# Design review: a minibinder against Nocardioides inositol-phosphate phosphatase

Target, inositol-phosphate phosphatase from Nocardioides (possibly a single domain): MLVATGFSYDRDVRRAQAESLVRLLPQVRDIRRLGSCALDLCLLGSGHLDGYVEEGVNLWDHAAAALVARAGGARWELLAGASGRDLLVAAPAASYDAFRDAVLGAGYARSGGPSPRGE

Starting binder, 65 residues: MTEKEYLKKGFLKLLAMFIEYDFNGSKGEKIAKIFLEQLDKNLDIVPPNPKDQEKYEELKRRYGR

This is the structural model for those sequences.
Amino acid sequence: MLVATGFSYDRDVRRAQAESLVRLLPQVRDIRRLGSCALDLCLLGSGHLDGYVEEGVNLWDHAAAALVARAGGARWELLAGASGRDLLVAAPAASYDAFRDAVLGAGYARSGGPSPRGE
Amino acid sequence: MTEKEYLKKGFLKLLAMFIEYDFNGSKGEKIAKIFLEQLDKNLDIVPPNPKDQEKYEELKRRYGR
């Protein structure tokens, strides 16, 4: 499982992302940091990537890429991130629930808080 | 900014990205064709200009639609 992510310029958010990544990293084959959410989502839709997770991504800025990824067979949700920003979680539809559970278990999202419905 | 304005910016960003980044292979062709289909569904919110039209036509030549 190749998983794409990115890191916030905010040092406190980035520390939280790093802590969650420690727990996520043993559950995946490798991480990719390509520097573009739009590229990551398109590569997810094409099957070049197997997952995407990043806090601090504004869905409205990437809505077109999210539509392309979904049309390519991915599912995604916006969740409440651990640092209080939107967390975008995406993976192929068949493995989405398993990927989301790994992301939640790693600590990326606020536990017990309201979650927006994606799509 | 409205939802339509965000989508317009996103489609123009993707158009530039697909021109610049070559998605070689059958997986790349698949996602480029999906992008073109999504763009075609949203042409009413992506206003025409010669530069963006040229990119769109080039992408269609490259990926066969």

The target site is largely helical and nonpolar. One stretch runs from A38, L39 and C42 through G45 and S46 into a loop at G47 and H48. Another runs from L59, W60 and D61 across several alanines to L67, V68, A71 and G72. The binder's first helix reaches from target W60 to L39, while its second covers the surface around target G45 and V68.

Every structure and binding outcome here comes from computation, not experiment. Each variant is built on the incumbent, the best design so far, and compared with it.

## 1. K27R and P48L

With K27R and P48L, the binder is predicted to bind more tightly, and both swaps carry forward. In helix 2, K27 hydrogen-bonds to the backbone of target G47 and rests against H48. Arginine keeps that bond and lies along target S46 and G47, which may suit its broad, flat tip. Binder loop position 48 makes no lasting contact in either form, though its contribution cannot be excluded.

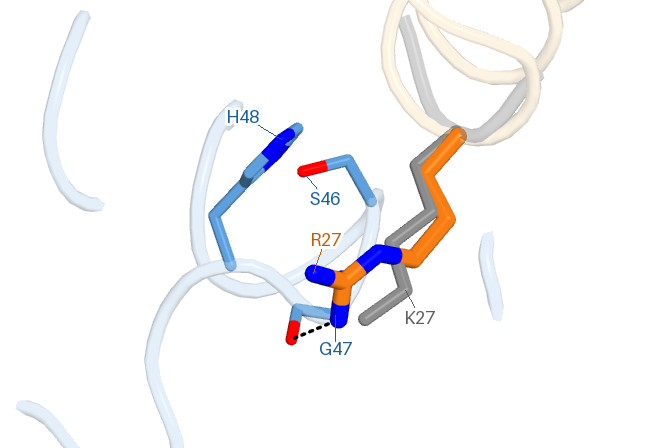
K27R beside target S46, G47 and H48, with the old side chain in gray, the new in orange and target residues in blue. Each close-up shows one of several predicted models, with close polar atoms joined by dashes; only those that persist from model to model count as bonds in the text.

## 2. Y6F, F18I and F23L

Y6F, F18I and F23L together weaken predicted binding, so the incumbent stays. F6 meets target W60 as the tyrosine does, but I18 gives up target C42, and L23 only grazes target L39 where F23 covers L39 and L43. Binder R27 also loses its backbone bond. The aliphatic replacements probably lack the reach of the rings.

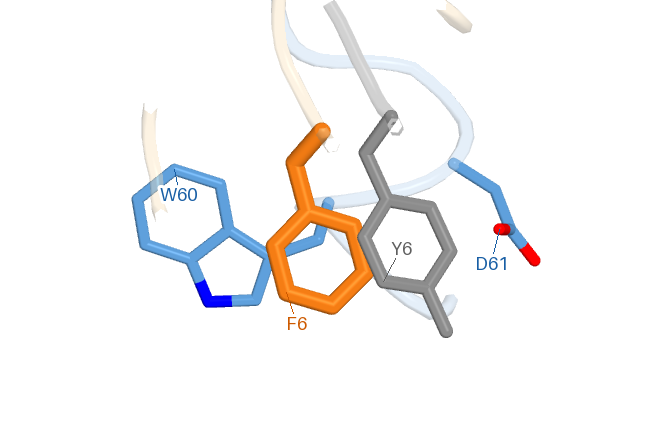
Y6F with target W60 and D61.

## 3. Y6S, I31N and F35Y

The variant carrying Y6S, I31N and F35Y is predicted to bind far more weakly and is dropped. In the incumbent, Y6 touches target W60, I31 nestles among target C42, G45, S46 and V68, and F35 also meets V68. The variant has no reliable docking arrangement to inspect. Burying polar groups near that valine is a plausible cost, but no swap is isolated.

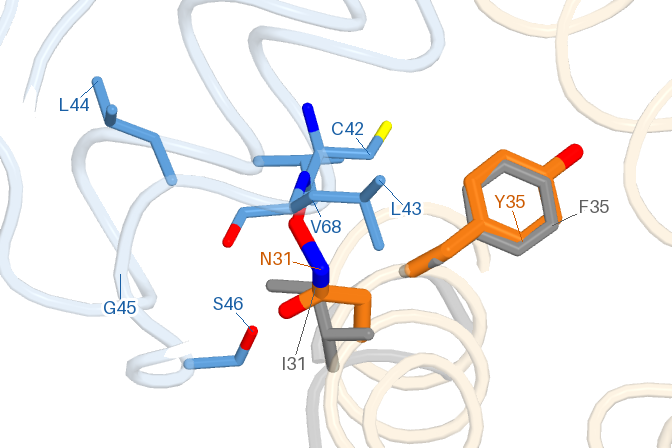
I31N and F35Y near target C42, G45, S46 and V68.

## 4. M17E and I31F

Predicted binding falls sharply with M17E and I31F, and neither is kept. M17, in helix 1, ordinarily lies against target A38, L39 and C42, with binder I31 also touching C42. The altered binder cannot be placed with confidence. Glutamate may bring an unpaired charge onto a nonpolar patch, and phenylalanine may crowd the space that isoleucine fills.

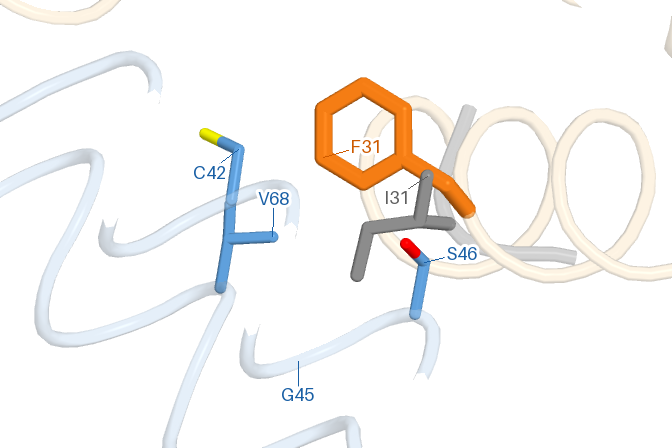
I31F among target C42, G45, S46 and V68.

## 5. K30R and N42Y

K30R and N42Y yield a binder predicted to bind more tightly, which becomes the incumbent. Neither original helix 2 residue engages the target consistently. R30 now hydrogen-bonds to the backbones of target G45 and G72 and leans on G72, while Y42 meets target L67. Glycine leaves its backbone accessible, a natural opening for arginine. Either new contact, or both, could explain the gain.

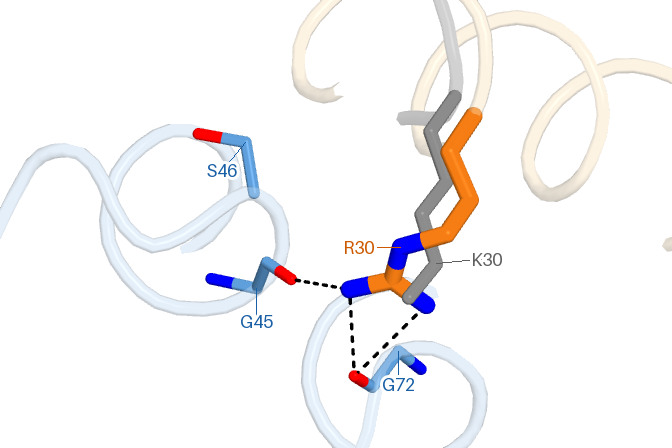
K30R with target G45, S46 and G72.

## 6. Y6N and F35D

Combining Y6N with F35D gives much weaker predicted binding, and the incumbent stands. The swaps remove the rings that contact target W60 and V68, respectively, and no dependable pose results. Aspartate seems especially ill suited beside valine, where it would shed water without finding a charged partner.

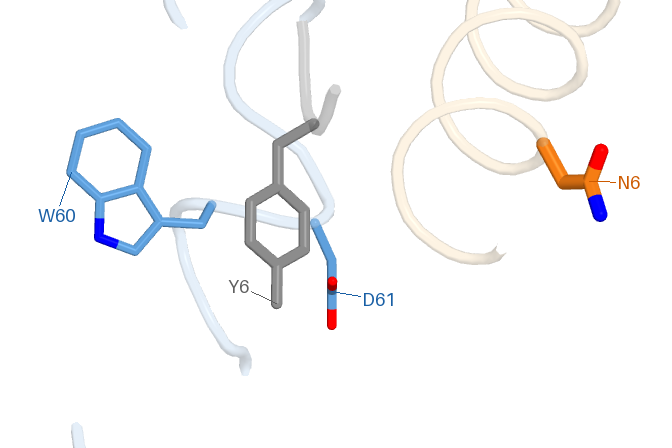
Y6N near target W60 and D61, with the variant laid onto the earlier design's pose.

## 7. Y6S, K9Y and E37D

With Y6S, K9Y and E37D, the design is predicted to bind far more tightly, and all three carry forward. S6 touches target L59 as well as W60. Y9 reaches W60 from a previously unengaged position, and binder K13 gains a salt bridge to target D61. Binder position 37 stays out of steady contact.

Moving the ring one turn along helix 1 may let this end seat better. Since Y6S also appears in variant 3, that loss now looks more attributable to I31N or F35Y, although Y9 is absent there.

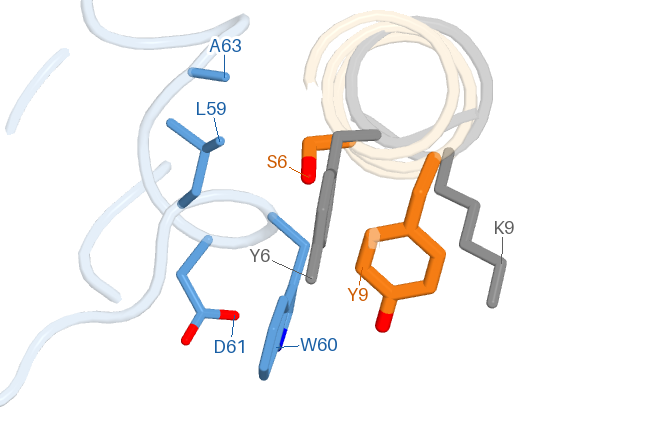
Y6S and K9Y around target L59, W60, D61 and A63.

## 8. Y9R and F35H

Y9R and F35H cause a large drop in predicted affinity and are set aside. R9 trades contact with target W60 for a salt bridge to D61, while H35 still meets target V68. The binder shifts, separating its M1, S6 and F11 from target W60, L59 and L67, respectively. The added bridge apparently cannot make up for the lost packing, and the more polar histidine may add to the cost.

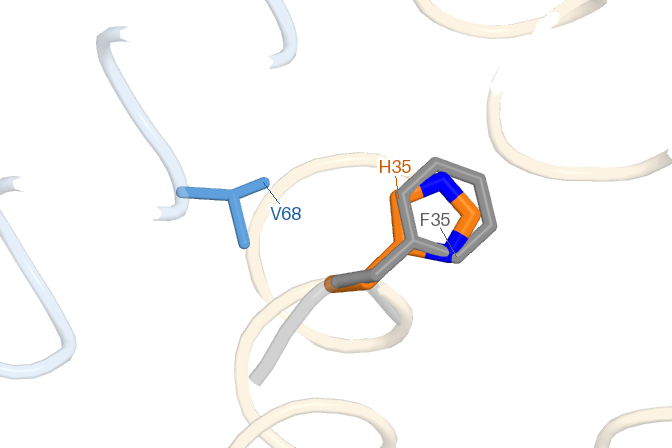
F35H beside target V68.

## 9. F11Y and Q38H

The F11Y and Q38H variant is predicted to bind much more weakly and goes no further. Y11 keeps target A64 but loses L67, and H38 contacts target L67 and A71 instead of V68 and A71. Binder Y42 also leaves L67, and R30 stops resting on target G72. These modest chemical changes seem to upset the fit around L67.

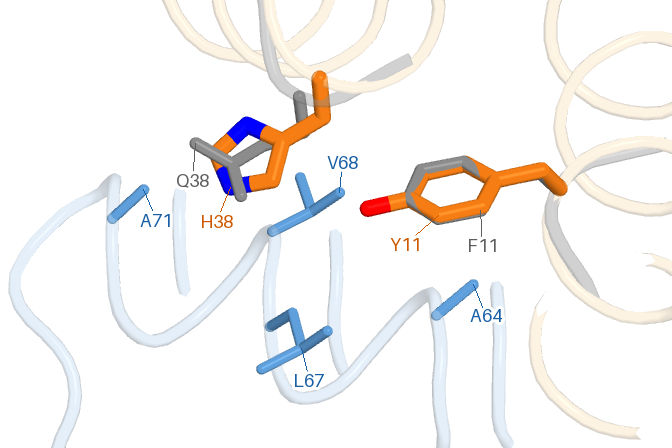
Q38H and F11Y with target A64, L67, V68 and A71.

## 10. E3A, L14A and Y42R

Modelled binding is far weaker after E3A, L14A and Y42R, leaving the incumbent in place. E3 only brushes target L59, whereas L14 covers target A64 and A65, and Y42 covers target L67. No convincing complex emerges. Shortening the leucine probably leaves a gap that the target's small alanines cannot fill, though losing the tyrosine may matter too.

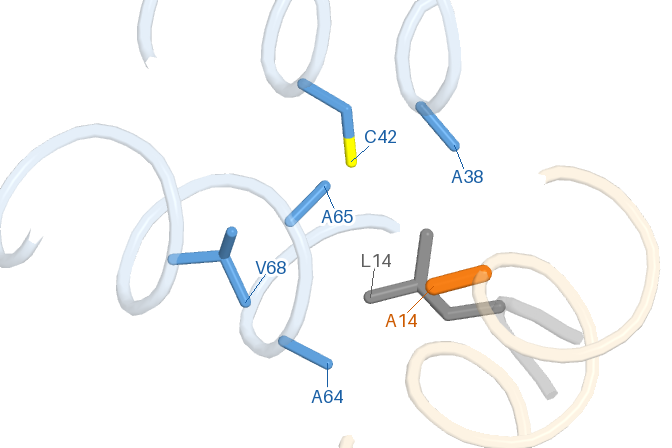
L14A facing target A38, C42, A64, A65 and V68.

## 11. G10S, R27K and Q38R

G10S, R27K and Q38R make a binder expected to bind far more weakly, and none is retained. In helix 1, G10 sits just within reach of target W60 and A64; serine presses against W60, A63 and A64 and hydrogen-bonds to the alanine backbones. Meanwhile K27 loses the target G47 bond and H48 contact, and R38 only skims target V68 and A71. The helix 2 losses may outweigh the new bonds, or serine may crowd a close approach.

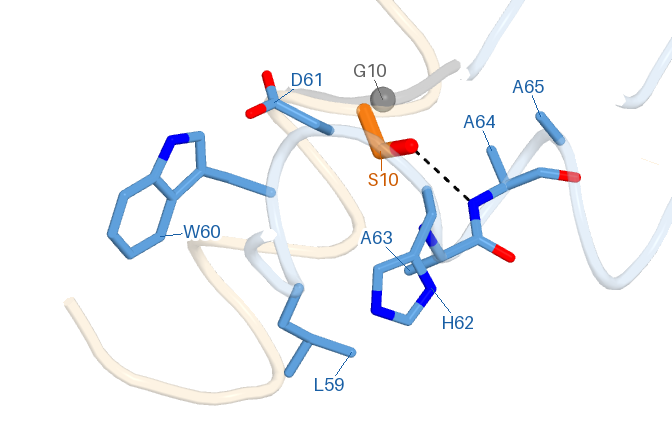
G10S near target W60, A63, A64 and their neighbors.

## 12. R30Q

R30Q alone weakens predicted binding, so arginine stays. Glutamine holds no steady contact, forfeiting the backbone bonds to target G45 and G72. Binder R27 also loses target H48, and I34 loses target V68. This single swap shows that position 30 matters in the model, probably because arginine has the length and hydrogen-bond donors to span the glycines.

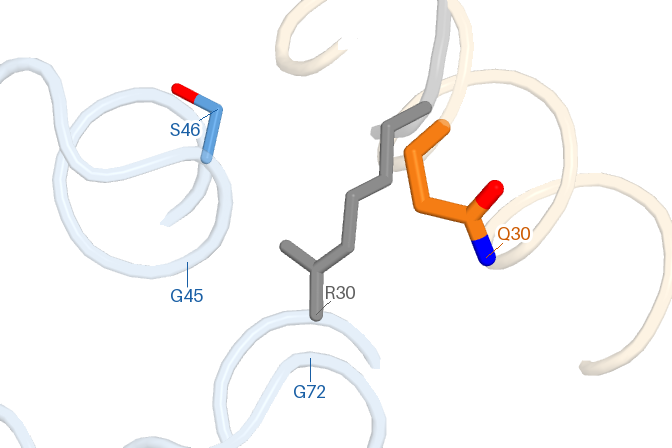
R30Q with target G45, S46 and G72.

## 13. L7I, I34A and Q38F

With L7I, I34A and Q38F, predicted affinity drops steeply, and the variant is discarded. The incumbent's L7 meets target A63, while I34 and Q38 share target V68 and A71. The variant's placement is too uncertain to read contacts from. Shrinking one helix 2 residue while enlarging another a turn away could spoil their joint fit.

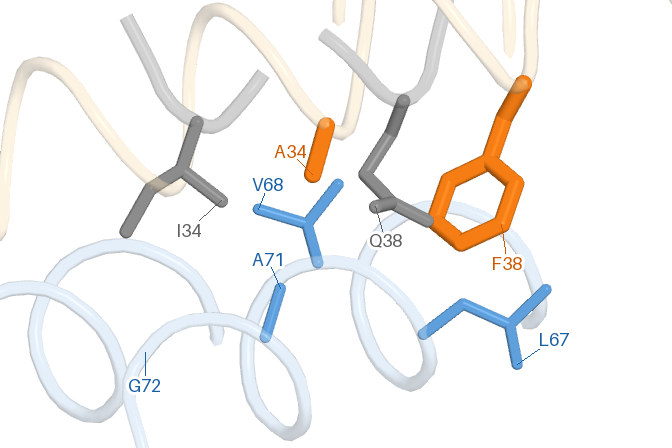
Q38F and I34A near target L67, V68, A71 and G72.

## 14. F11V, M17L and I34Y

A binder bearing F11V, M17L and I34Y is predicted to bind far more weakly and is not adopted. Beforehand, F11 spans target A64 and L67, M17 meets target L39 and C42, and I34 meets target V68 and A71. Afterward there is no trustworthy pose. The replacements remain largely hydrophobic, suggesting that size and shape matter as well.

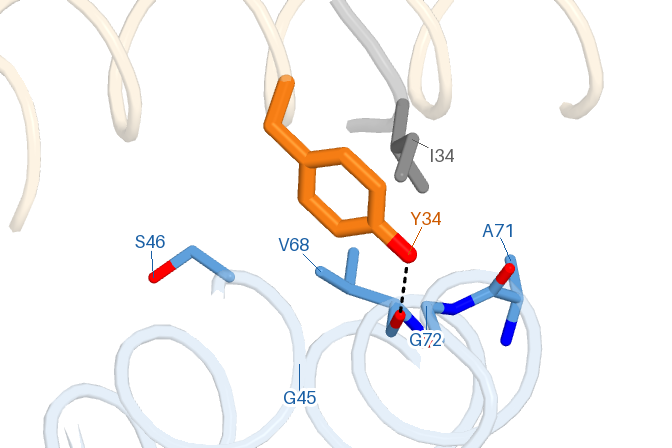
I34Y beside target G45, S46, V68, A71 and G72.

## 15. S6Y, K13E and F23M

S6Y, K13E and F23M lower predicted affinity, and the incumbent holds. Y6 touches target W60 but not L59, while binder M1 and Y9 both lose W60, hinting at competition for the tryptophan. E13 replaces the salt bridge to target D61 with a nearby like charge. M23 keeps target L43 but loses L39. Any of these could contribute.

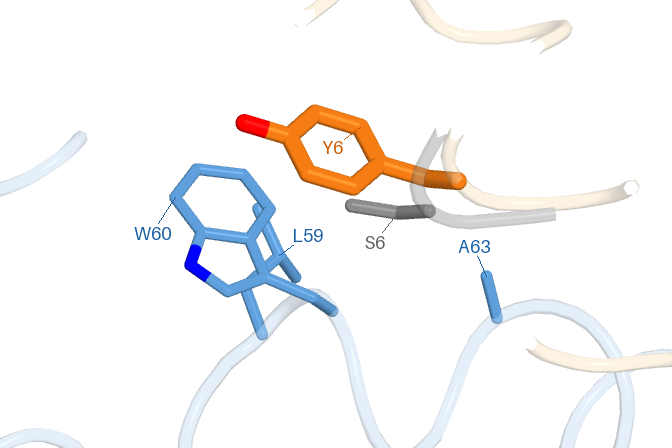
S6Y with target L59, W60 and A63.

## 16. D22P

The D22P variant is predicted to bind more tightly and takes over as incumbent. This position lies in the loop between the contacting helices, and neither residue there holds onto the target. Neighboring F23 gains target C42, while I34 loses target V68. Proline may stiffen the loop in a useful shape, but the contacts alone do not explain the gain.

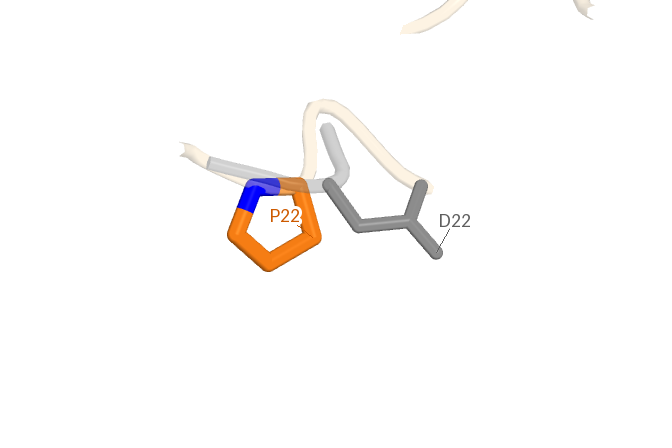
D22P, with no target residue close enough to be drawn.

## 17. L7I, R27D and I31H

Much weaker binding is predicted for L7I, R27D and I31H, so all are left behind. I7 moves from target A63 to L67. D27 loses the target G47 bond and H48 contact, scarcely reaching S46; aspartate cannot donate a side-chain hydrogen bond as arginine does. H31 keeps isoleucine's partners but brings polarity among them. Binder F11, M17 and F23 also lose some packing, so the damage appears widespread.

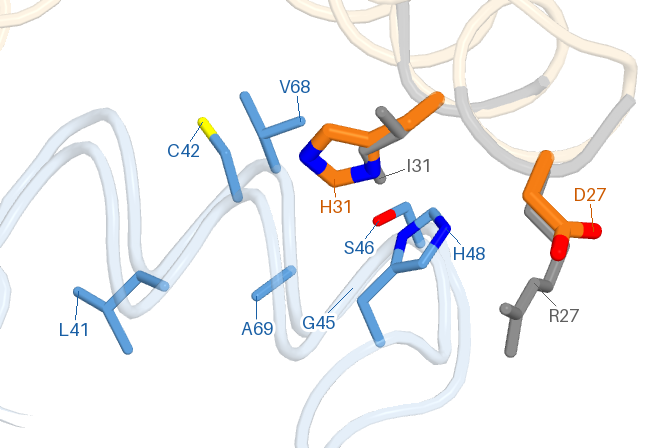
I31H and R27D with target C42, G45, S46, H48 and V68.

## 18. Y9L and Q38N

Y9L with Q38N greatly weakens predicted binding, and the incumbent remains. L9 fails to hold target W60, and the shorter N38 loses target V68 and hardly reaches A71. Binder F11 also leaves target L67, and R30 loses its bond to target G45. Both replacements may simply be too short.

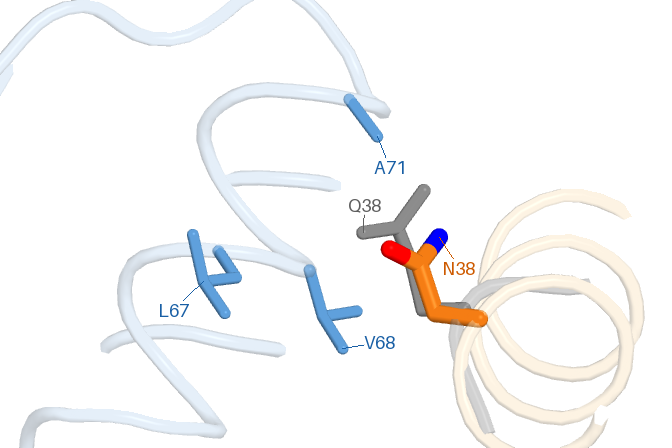
Q38N near target L67, V68 and A71.

## 19. R27I

With R27I alone, the binder is predicted to bind far more weakly, and arginine is retained. Isoleucine still contacts target S46 and H48 but cannot hydrogen-bond to the G47 backbone. Binder I34 regains target V68, while M17 loses target A38 and F23 loses target C42. Packing alone seems insufficient here, consistent with the loss of the same bond in variants 2, 11 and 17.

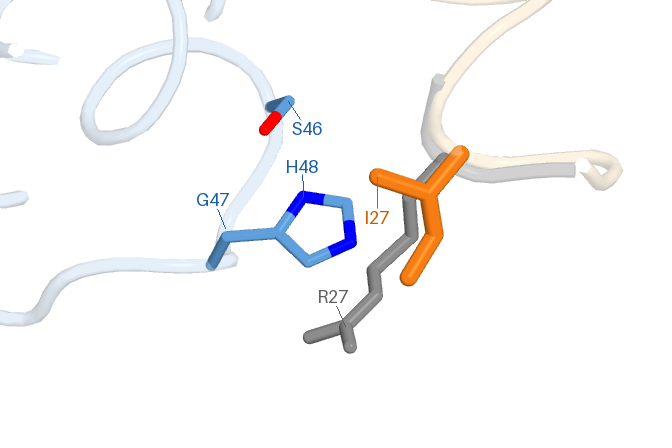
R27I beside target S46, G47 and H48.

## The resulting design and what the target wants

The best design is variant 16, which carries Y6S, K9Y, D22P, K27R, K30R, E37D, N42Y and P48L. It is predicted to bind far more tightly than the start, with a confidently modelled interface.

Final sequence: MTEKESLKYGFLKLLAMFIEYPFNGSRGERIAKIFLDQLDKYLDIVPLNPKDQEKYEELKRRYGR

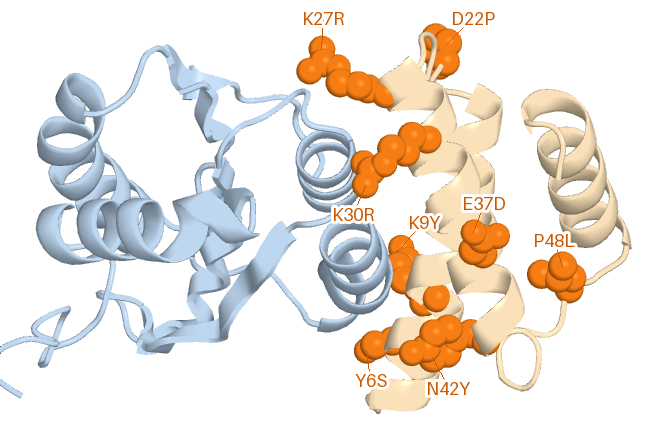
The whole final complex, with the target in pale blue, the binder in pale orange and side chains that differ from the start as orange spheres.

The predictions favor a closely fitted hydrophobic center. Binder L7, F11 and L14 cover the target's alanine-rich stretch; M17, F18 and F23 cover the patch around target L39 and C42; and I31, I34, F35, Q38 and Y42 line target L67, V68 and A71. Most evidence for these positions comes from combined swaps, so individual requirements remain inferences.

Around that center, the predictions favor arginine at binder positions 27 and 30, bonding to the target's glycine backbones, and proline at loop position 22. Single swaps support all three. Near target W60 and D61, the favored binder combination is a small residue at 6, an aromatic at 9 and a positive charge at 13. D37 and L48 are carried along without separate evidence of benefit.

The predictions argue against adding charge or polarity to the center, resizing its side chains, or giving up the arginines' backbone bonds. A new salt bridge or hydrogen bond is no assurance of tighter predicted binding when established contacts are lost alongside it.